Learning what a bacterial rhodanese domain favors in an antibody binder

What is the target? It is a rhodanese domain-containing protein from bacteria, and the sequence shown may be only one domain of it. Rhodanese domains are best known for handling sulfur.

Target sequence: MHKTISTEELKKKLDARGADFILVDVLSKEKYAARHVPGAKNIPETPDYAKTFEAALQVPKETEIAVYCSSSTCHASVRAADTLEKAGYTNVLHYKDGIAGWEQAGLAFTPAE

Where on it does the binder sit? The site combines a loop and strand around Ala19 to Ile22, a strand and loop from Lys41 to Thr46, and a helix with its following loop, from Lys51 to Thr63. Small alanines and prolines lie there among charged residues of both signs.

What is the binder? It is an antibody Fv, a VH paired with a VL, numbered sequentially along each chain.

Starting VH and VL: VH: QVQLVQSGAEVKKPGSSVKVSCKASGYTFTAYPIHWVRQAPGQGLEWIGYIFLILDEIEYNQKFKDKATITADESTNTAYMELSSLRSEDTAVYYCARNGYGIAYWGQGTLVTVSS VL: DIQMTQSPSTLSASVGDRVTITCSASSSVRFLHWYQQKPGKAPKLLIYTRSYLASGVPARFSGSGSGTEFTLTISSLQPDDFATYYCHQYFYTPYTFGQGTKVEVK

A model of the two together, with the target as the first chain:
Amino acid sequence: MHKTISTEELKKKLDARGADFILVDVLSKEKYAARHVPGAKNIPETPDYAKTFEAALQVPKETEIAVYCSSSTCHASVRAADTLEKAGYTNVLHYKDGIAGWEQAGLAFTPAE
Amino acid sequence: QVQLVQSGAEVKKPGSSVKVSCKASGYTFTAYPIHWVRQAPGQGLEWIGYIFLILDEIEYNQKFKDKATITADESTNTAYMELSSLRSEDTAVYYCARNGYGIAYWGQGTLVTVSS
Amino acid sequence: DIQMTQSPSTLSASVGDRVTITCSASSSVRFLHWYQQKPGKAPKLLIYTRSYLASGVPARFSGSGSGTEFTLTISSLQPDDFATYYCHQYFYTPYTFGQGTKVEVK
Repeated sequence: MHKTISTEELKKKLDARGADFILVDVLSKEKYAARHVPGAKNIPETPDYAKTFEAALQVPKETEIAVYCSSSTCHASVRAADTLEKAGYTNVLHYKDGIAGWEQAGLAFTPAE
Repeated sequence: QVQLVQSGAEVKKPGSSVKVSCKASGYTFTAYPIHWVRQAPGQGLEWIGYIFLILDEIEYNQKFKDKATITADESTNTAYMELSSLRSEDTAVYYCARNGYGIAYWGQGTLVTVSS
Repeated sequence: DIQMTQSPSTLSASVGDRVTITCSASSSVRFLHWYQQKPGKAPKLLIYTRSYLASGVPARFSGSGSGTEFTLTISSLQPDDFATYYCHQYFYTPYTFGQGTKVEVK
């Protein structure tokens, strides 16, 4: 069972400059390019996600990392969080509400409309 | 042990093109991005772009988008960067590099000299 | 694009001196790395993620800072440390470098 992060908590962390907090969008490159939470890095979920994650973004294992996908029913972010924890990342958060939660809160996306 | 070995120095005339190679060993080639970085004489470092095969991703610094073409050959574990329409300001050492923590593994550099 | 500005551009120092190099980003960056480069050689990673030493890097090197202001410190300069140092942000493309700081013999 992963720690979760709410939309309000996520916005607070993203607004805090200089924090060692990483937000990761696990959706496809095409979905990320269309819209994503501002400041998110796209690392699409792949079969060996821990290896792909390390290759894309090598950070210390204690780094605070939040992962998300499209909504609370999207399983890709849960699988990504599980995989990272098993690989030794000690501070993984799940942004469960994802794109849907960010939109419901009325918050802006990248790219801006 | 991660190694990146680049092709030798090139002397080219303006208007021509050059293709620099970067042969990788000591790791699963497709699993990590290869970056290209240049350094003009007496100047600092500039990031050109990368190729990340497992994600089917090639990304360019917009400054170099019409100048550089990055490719790779999985069968030979070799990345390539082609520079087109060479001008004297393209004279530089060109590095390939693989990420680790940051961009941690660097090739030896390839000097490309563009002169009349 | 995030601009990375180093200070000073050139620094004259003697063996044993404490050396401090600063790096300023035009907007907040999450990951800041430091590289050492000697003439005719590829850059070498010294510090990753602001303050972590790369493998094999001596403890006299340290990094600090956050947001837009970062510092590389060499606590007691050694002969091997005369080189050019670059800061680098590796999160938002293009992955920009500082212009470099040359540390040279006084």

How is any of this known? It is all computed: a structure prediction model supplies both the structures and the effects described here, and nobody has measured binding. At the start, the model finds no placement of the binder on the target that it trusts.

What happens when leucine 55 to histidine in CDR-H2, glycine 100 to valine in CDR-H3 and tyrosine 52 to arginine in CDR-L2 are made together? The trio ranks worse, and the starting design stays the running best. The model trusts no placement before or after, so there are no contacts to explain the drop. The three substitutions are also inseparable here, so none can be blamed.

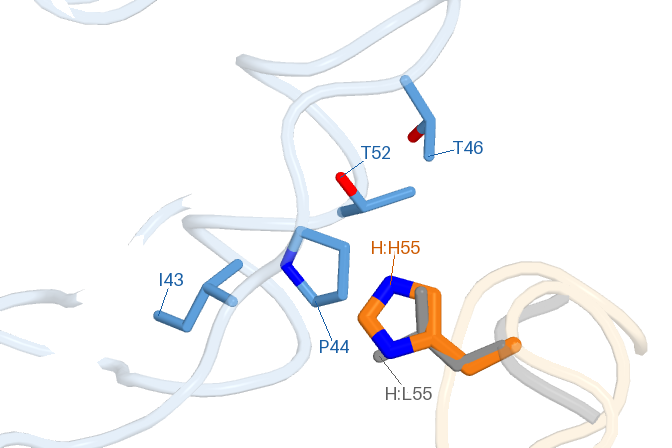
Close-up of VH leucine 55 to histidine, with the old side chain gray, the new one orange, and target residues Ile43, Pro44, Thr46 and Thr52 blue. Only one of the repeated predictions is pictured each time, with dashes for its possible hydrogen bonds; a bond that most other predictions lack is treated as absent in the text.

What if VH leucine 55 becomes threonine, while VL takes arginine 30 to glutamine in CDR-L1 and tyrosine 48 to arginine in the framework? This design comes out behind in the prediction, and the running best is unchanged. Two of the substitutions alter charge, and the third trades a greasy side chain for a smaller, more polar one. Still, without a trusted placement, the loss can't be assigned to any of them.

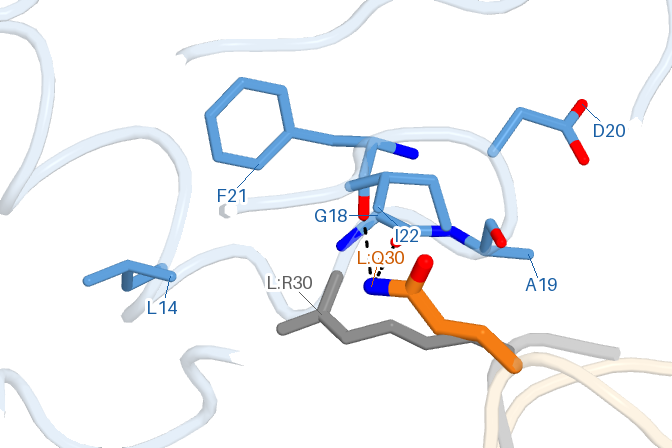
Close-up of VL arginine 30 to glutamine, with target residues including Gly18, Ala19, Asp20 and Phe21.

Does aspartate 56 to glutamate, in CDR-H2, change anything? Hardly: the two designs rank about level, and the running best keeps its aspartate. Glutamate carries the same negative charge on a slightly longer side chain, which may be why so little changes. No reliable contacts are available to test that idea.

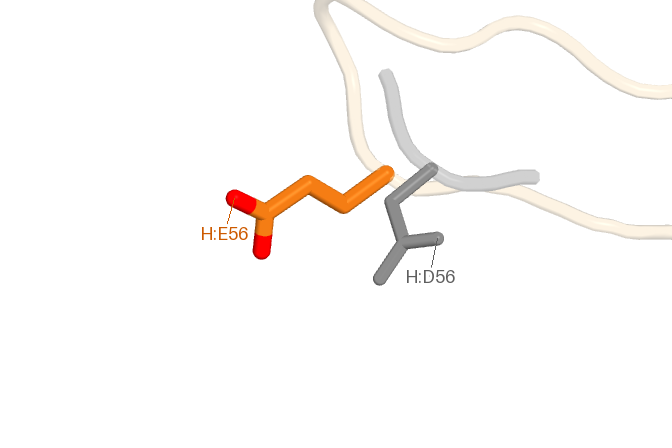
Close-up of VH aspartate 56 to glutamate, with no target residue close enough to be drawn.

How does tyrosine 92 to arginine, in CDR-L3, fare? It is predicted to weaken binding, so Tyr92 stays. The substitution replaces an aromatic ring with a flexible, positively charged chain, and losing the ring may be what costs. That is inferred from the side chains alone, since the model still settles on no placement.

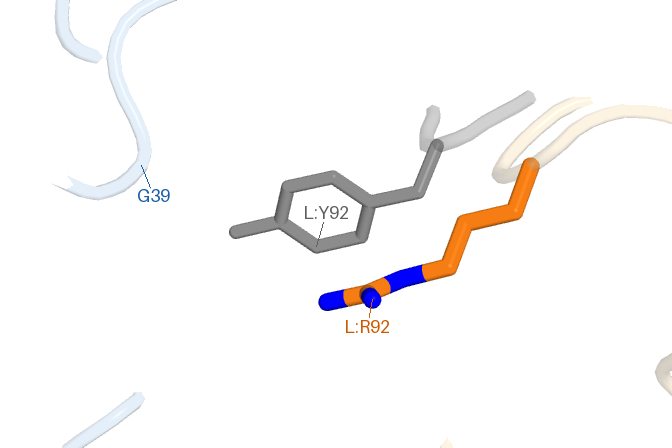
Close-up of VL tyrosine 92 to arginine, with target residue Gly39.

And three aromatic positions at once: VH tyrosine 32 to valine in CDR-H1, VH phenylalanine 52 to tryptophan in CDR-H2, and VL phenylalanine 91 to histidine in CDR-L3? The combination ranks worse and is set aside. It removes one aromatic ring, enlarges another and makes a third more polar. With no trusted contacts and three substitutions together, the trial doesn't show which matters.

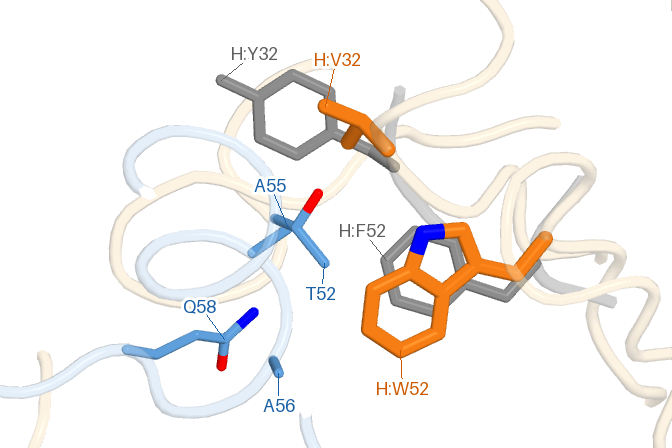
Close-up of VH phenylalanine 52 to tryptophan and tyrosine 32 to valine, with target residues Thr52, Ala55, Ala56 and Gln58.

What does isoleucine 54 to valine do in CDR-H2? The modelled interface improves, and this design becomes the running best. The side chain stays greasy but gets a little smaller. In the new model, Val54 makes only a glancing contact with target Thr52. That is too little to account for the gain, so the reason stays open.

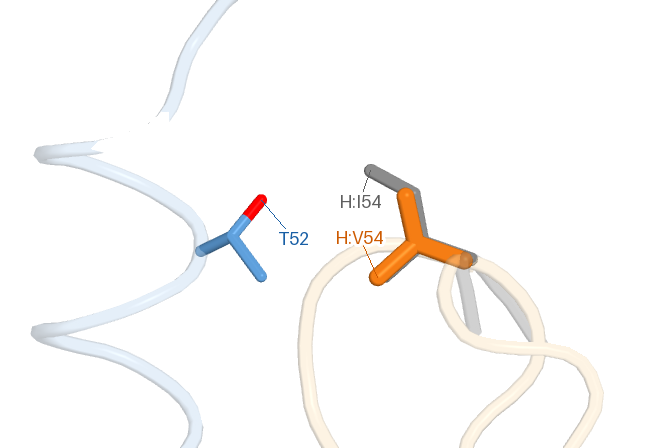
Close-up of VH isoleucine 54 to valine, with target residue Thr52.

Can phenylalanine 91 in CDR-L3 give way to glutamine? This is predicted to weaken binding by a large margin, so Phe91 is kept. In the running best, its ring rests against target Ile22, Lys41 and Leu57, while its backbone hydrogen-bonds to Lys41. With Gln91, the model no longer finds a placement it trusts. A likely reason is that glutamine, polar and without a ring, is a poor substitute among these greasy neighbors.

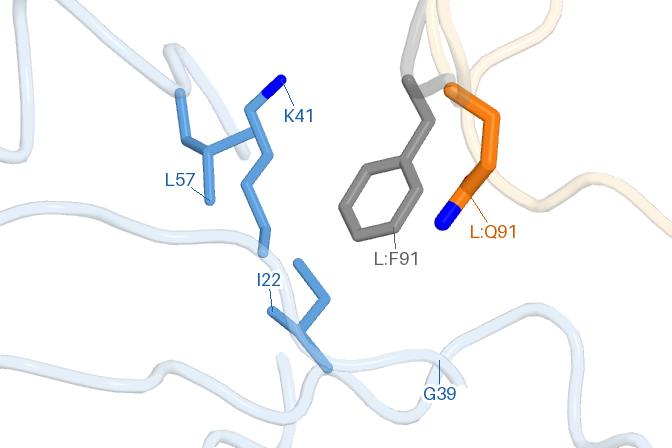
Close-up of VL phenylalanine 91 to glutamine, with the variant laid onto the earlier design's pose and target residues Ile22, Gly39, Lys41 and Leu57.

What about alanine 31 to aspartate in CDR-H1? It comes out ahead in the prediction and is carried forward. Ala31 had only brushed target Ala55. Asp31 instead lies against target Lys51 and forms a salt bridge with it. The pairing of opposite charges probably accounts for the gain.

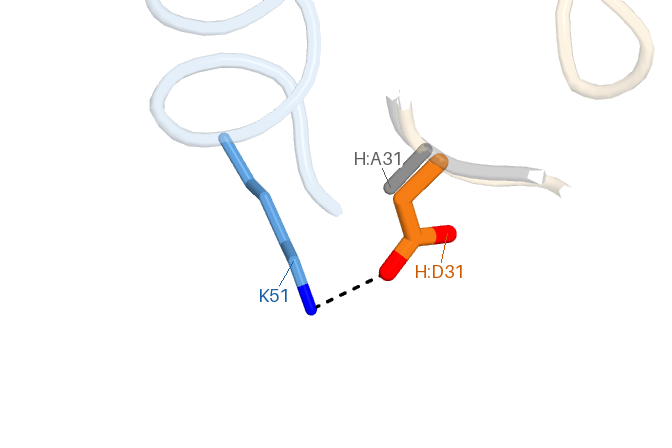
Close-up of VH alanine 31 to aspartate, with target residue Lys51.

Does glycine 100 to asparagine help in CDR-H3? It makes no real difference to the ranking, and the running best keeps Gly100. The glycine touches target Gln58 only lightly, whereas Asn100 forms a hydrogen bond to Gln58 through its backbone. Since that bond doesn't involve the new side chain, it may say little about asparagine itself.

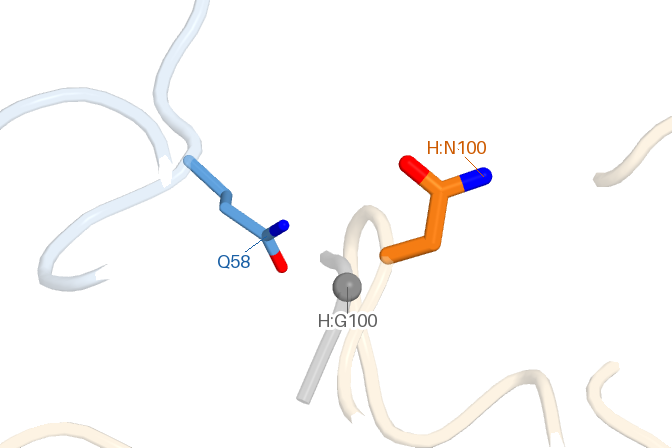
Close-up of VH glycine 100 to asparagine, with target residue Gln58.

Would phenylalanine 52 to tyrosine, in CDR-H2, be an improvement? The variant ranks worse, and Phe52 remains. The phenylalanine lies against target Ala55 and Ala56. Tyr52 keeps Ala56 and gains a side-chain hydrogen bond to the backbone of Thr52, but loses its contact with Ala55. Perhaps the added polar group suits this greasy patch poorly, and the new bond doesn't make up for it.

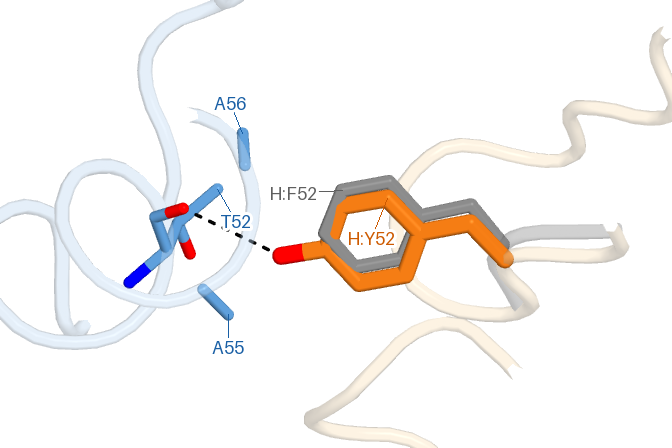
Close-up of VH phenylalanine 52 to tyrosine, with target residues Thr52, Ala55 and Ala56.

What follows from isoleucine 58 to glutamate in CDR-H2, glycine 100 to isoleucine in CDR-H3 and arginine 50 to isoleucine in CDR-L2? Together they are predicted to weaken binding, and the running best stands. All three positions lose their target contacts: Ile58 a slight touch on Lys29, Gly100 a slight touch on Gln58, and VL Arg50 a salt bridge with Asp20. Elsewhere, VH Tyr32 now lies against Lys51, and VL Arg30 against Ala19. The lost salt bridge is a plausible cause, since isoleucine has no charge to offer Asp20, but the trial doesn't isolate it.

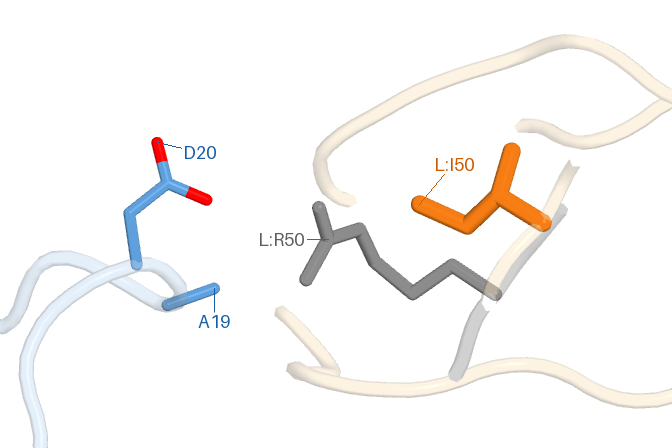
Close-up of VL arginine 50 to isoleucine, with target residues Ala19 and Asp20.

How does CDR-H1 take tyrosine 32 to lysine? Very badly: the design ranks far worse, and Tyr32 stays. Its ring had rested against target Ala55. With Lys32, the model loses its trusted placement altogether. Lysine offers no aromatic ring to cover the small alanine, which may be the heart of the problem.

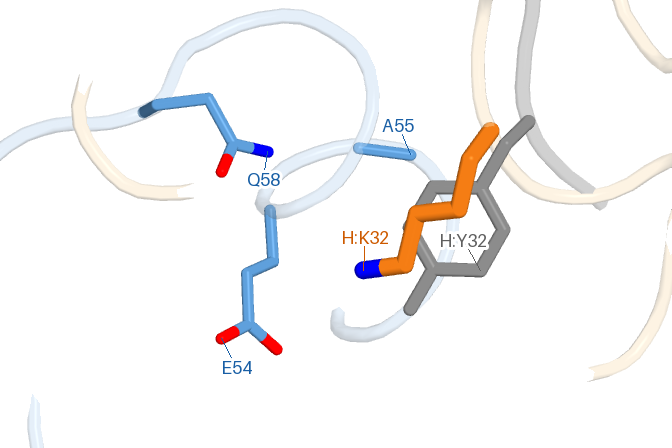
Close-up of VH tyrosine 32 to lysine, with target residues Glu54, Ala55 and Gln58.

Is the charge of glutamate 57, in CDR-H2, needed? Swapping it for threonine leaves the ranking about where it was, and the running best keeps the glutamate. Glu57 only grazes target Lys29 and Pro44, and Thr57 still grazes Lys29. In VL, Tyr92 loses its contact with Gly39, including a side-chain hydrogen bond to that residue's backbone. The slight contacts at position 57 suggest that it matters little.

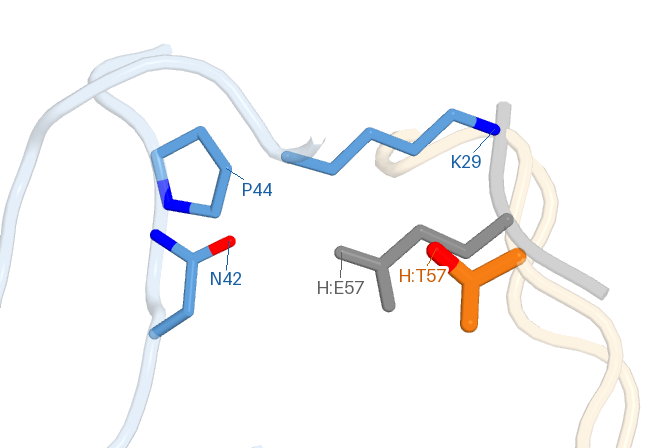
Close-up of VH glutamate 57 to threonine, with target residues Lys29, Asn42 and Pro44.

What if VH takes tyrosine 32 to leucine, phenylalanine 52 to valine and glycine 100 to asparagine together? The modelled interface deteriorates sharply, and the trio is dropped. Leu32 shifts from target Ala55 to Glu54 and Gln58, Val52 keeps only a faint touch on Ala55, and Asn100 makes no lasting contact. Val54 gains Lys51, while Leu55 leaves Pro44 for Ala55 and Ala56. Side-chain hydrogen bonds from VH Asn99 to the backbone of Ala55 and from VL Tyr92 to the backbone of Gly39 also disappear. Losing two aromatic rings at once may explain much of this, though their shares can't be separated.

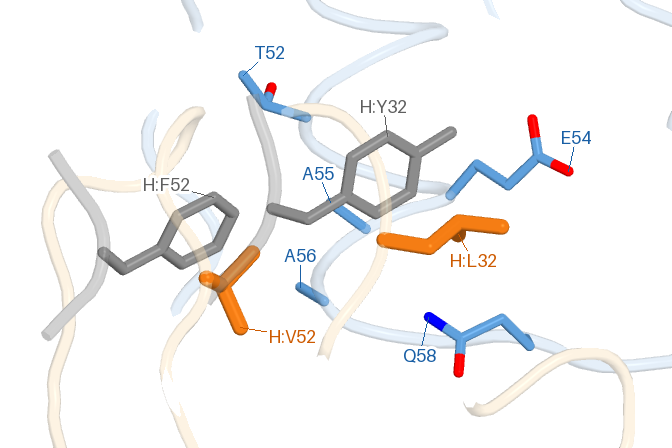
Close-up of VH tyrosine 32 to leucine and phenylalanine 52 to valine, with target residues Thr52, Glu54, Ala55, Ala56 and Gln58.

What does tyrosine 52 to arginine do in CDR-L2 when made alone? It is predicted to strengthen binding, and becomes part of the running best. Tyr52 lies against target Pro60 and hydrogen-bonds to Glu62. Arg52 keeps the proline contact and forms a salt bridge with Glu62, a match of opposite charges that likely helps. The same substitution belonged to the losing first trio, so its company or the surrounding design seems to matter.

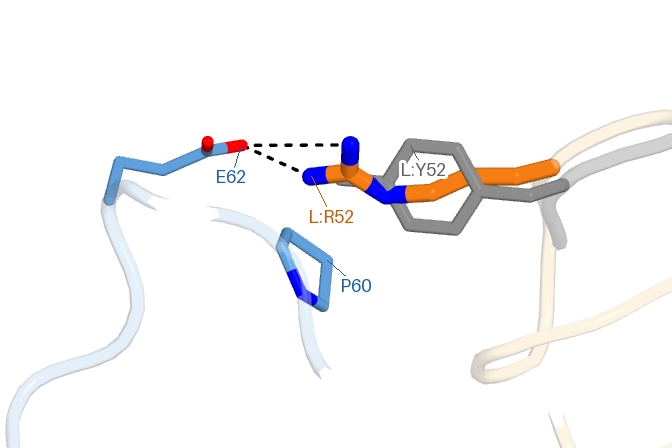
Close-up of VL tyrosine 52 to arginine, with target residues Pro60 and Glu62.

And arginine 30 to lysine in CDR-L1, with threonine 93 to serine and tyrosine 95 to glutamine in CDR-L3? This VL trio ranks better and is carried forward. Arg30 had a side-chain hydrogen bond to the backbone of target Phe21; Lys30 bonds to the backbones of Gly18 and Phe21 and lies against Ala19. Position 93 has no lasting contact either way, and Gln95 gives up Tyr95's hydrogen bond to Lys41. Elsewhere, VL Tyr90 gains Leu57 and VH Asp56 a backbone hydrogen bond to Lys29, while Phe91 loses Leu57 and Tyr92 its bond to Gly39. Lys30's added contacts may contribute, but the gain belongs to the trio.

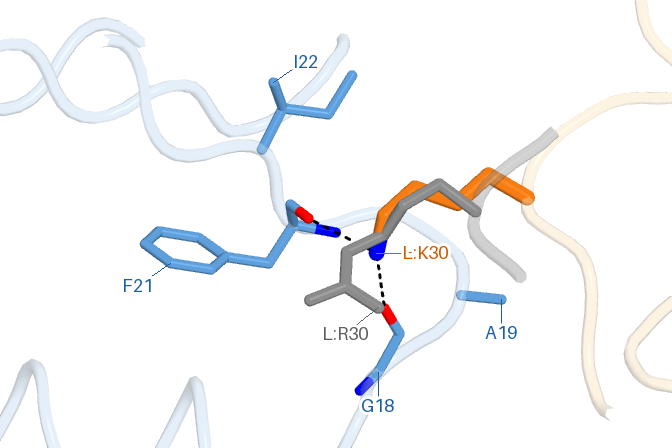
Close-up of VL arginine 30 to lysine, with target residues Gly18, Ala19, Phe21 and Ile22.

Which design is best overall? It is this last one, which ranks far better than the start and has an interface the model now places with confidence. It carries isoleucine 54 to valine and alanine 31 to aspartate in VH, and tyrosine 52 to arginine, arginine 30 to lysine, threonine 93 to serine and tyrosine 95 to glutamine in VL.

Final VH and VL: VH: QVQLVQSGAEVKKPGSSVKVSCKASGYTFTDYPIHWVRQAPGQGLEWIGYIFLVLDEIEYNQKFKDKATITADESTNTAYMELSSLRSEDTAVYYCARNGYGIAYWGQGTLVTVSS VL: DIQMTQSPSTLSASVGDRVTITCSASSSVKFLHWYQQKPGKAPKLLIYTRSRLASGVPARFSGSGSGTEFTLTISSLQPDDFATYYCHQYFYSPQTFGQGTKVEVK

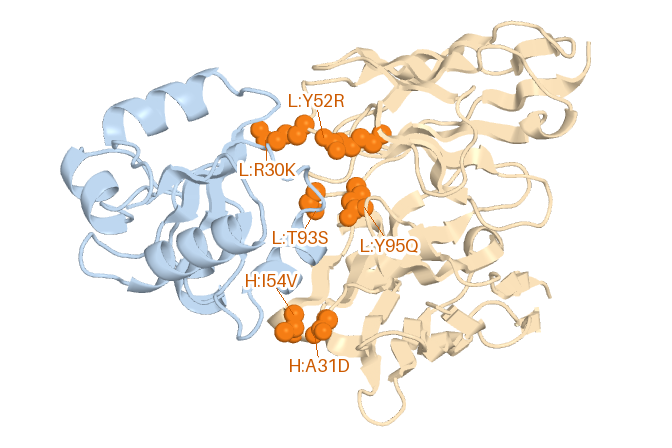
The whole final complex, with the target pale blue, the binder pale orange, and the side chains that differ from the start shown as orange spheres.

What, then, does this target want from a binder? The predictions favor aromatic side chains over its small and greasy surfaces: VH Tyr32 and Phe52 near Ala55 and Ala56, and VL Phe91 beside Ile22 and Lys41. Lysine at VH 32 and glutamine at VL 91 each cost a great deal alone, and even tyrosine at VH 52 ranks worse. The other replacements at these positions also lost, but only in groups.

Where does charge belong? The predictions favor an acid at VH 31 to meet Lys51 and arginine at VL 52 to meet Glu62. VL Arg50 pairs with Asp20 and seems worth keeping, though its loss was tested only in company. Lysine at VL 30 is promising on the same terms.

What else holds the interface, and where is there room? VH Asn99 and Tyr101 and VL Tyr90 make several modelled contacts in the final design, but were never varied. VH Leu55 lies against Pro44 and Thr52, and its polar replacements appeared only in losing groups. VH 57 seems tolerant, as does VH 100 toward asparagine, while bulkier greasy residues at 100 appeared only in losing groups. Arginine at VL 92 is best avoided, although the contacts don't show why.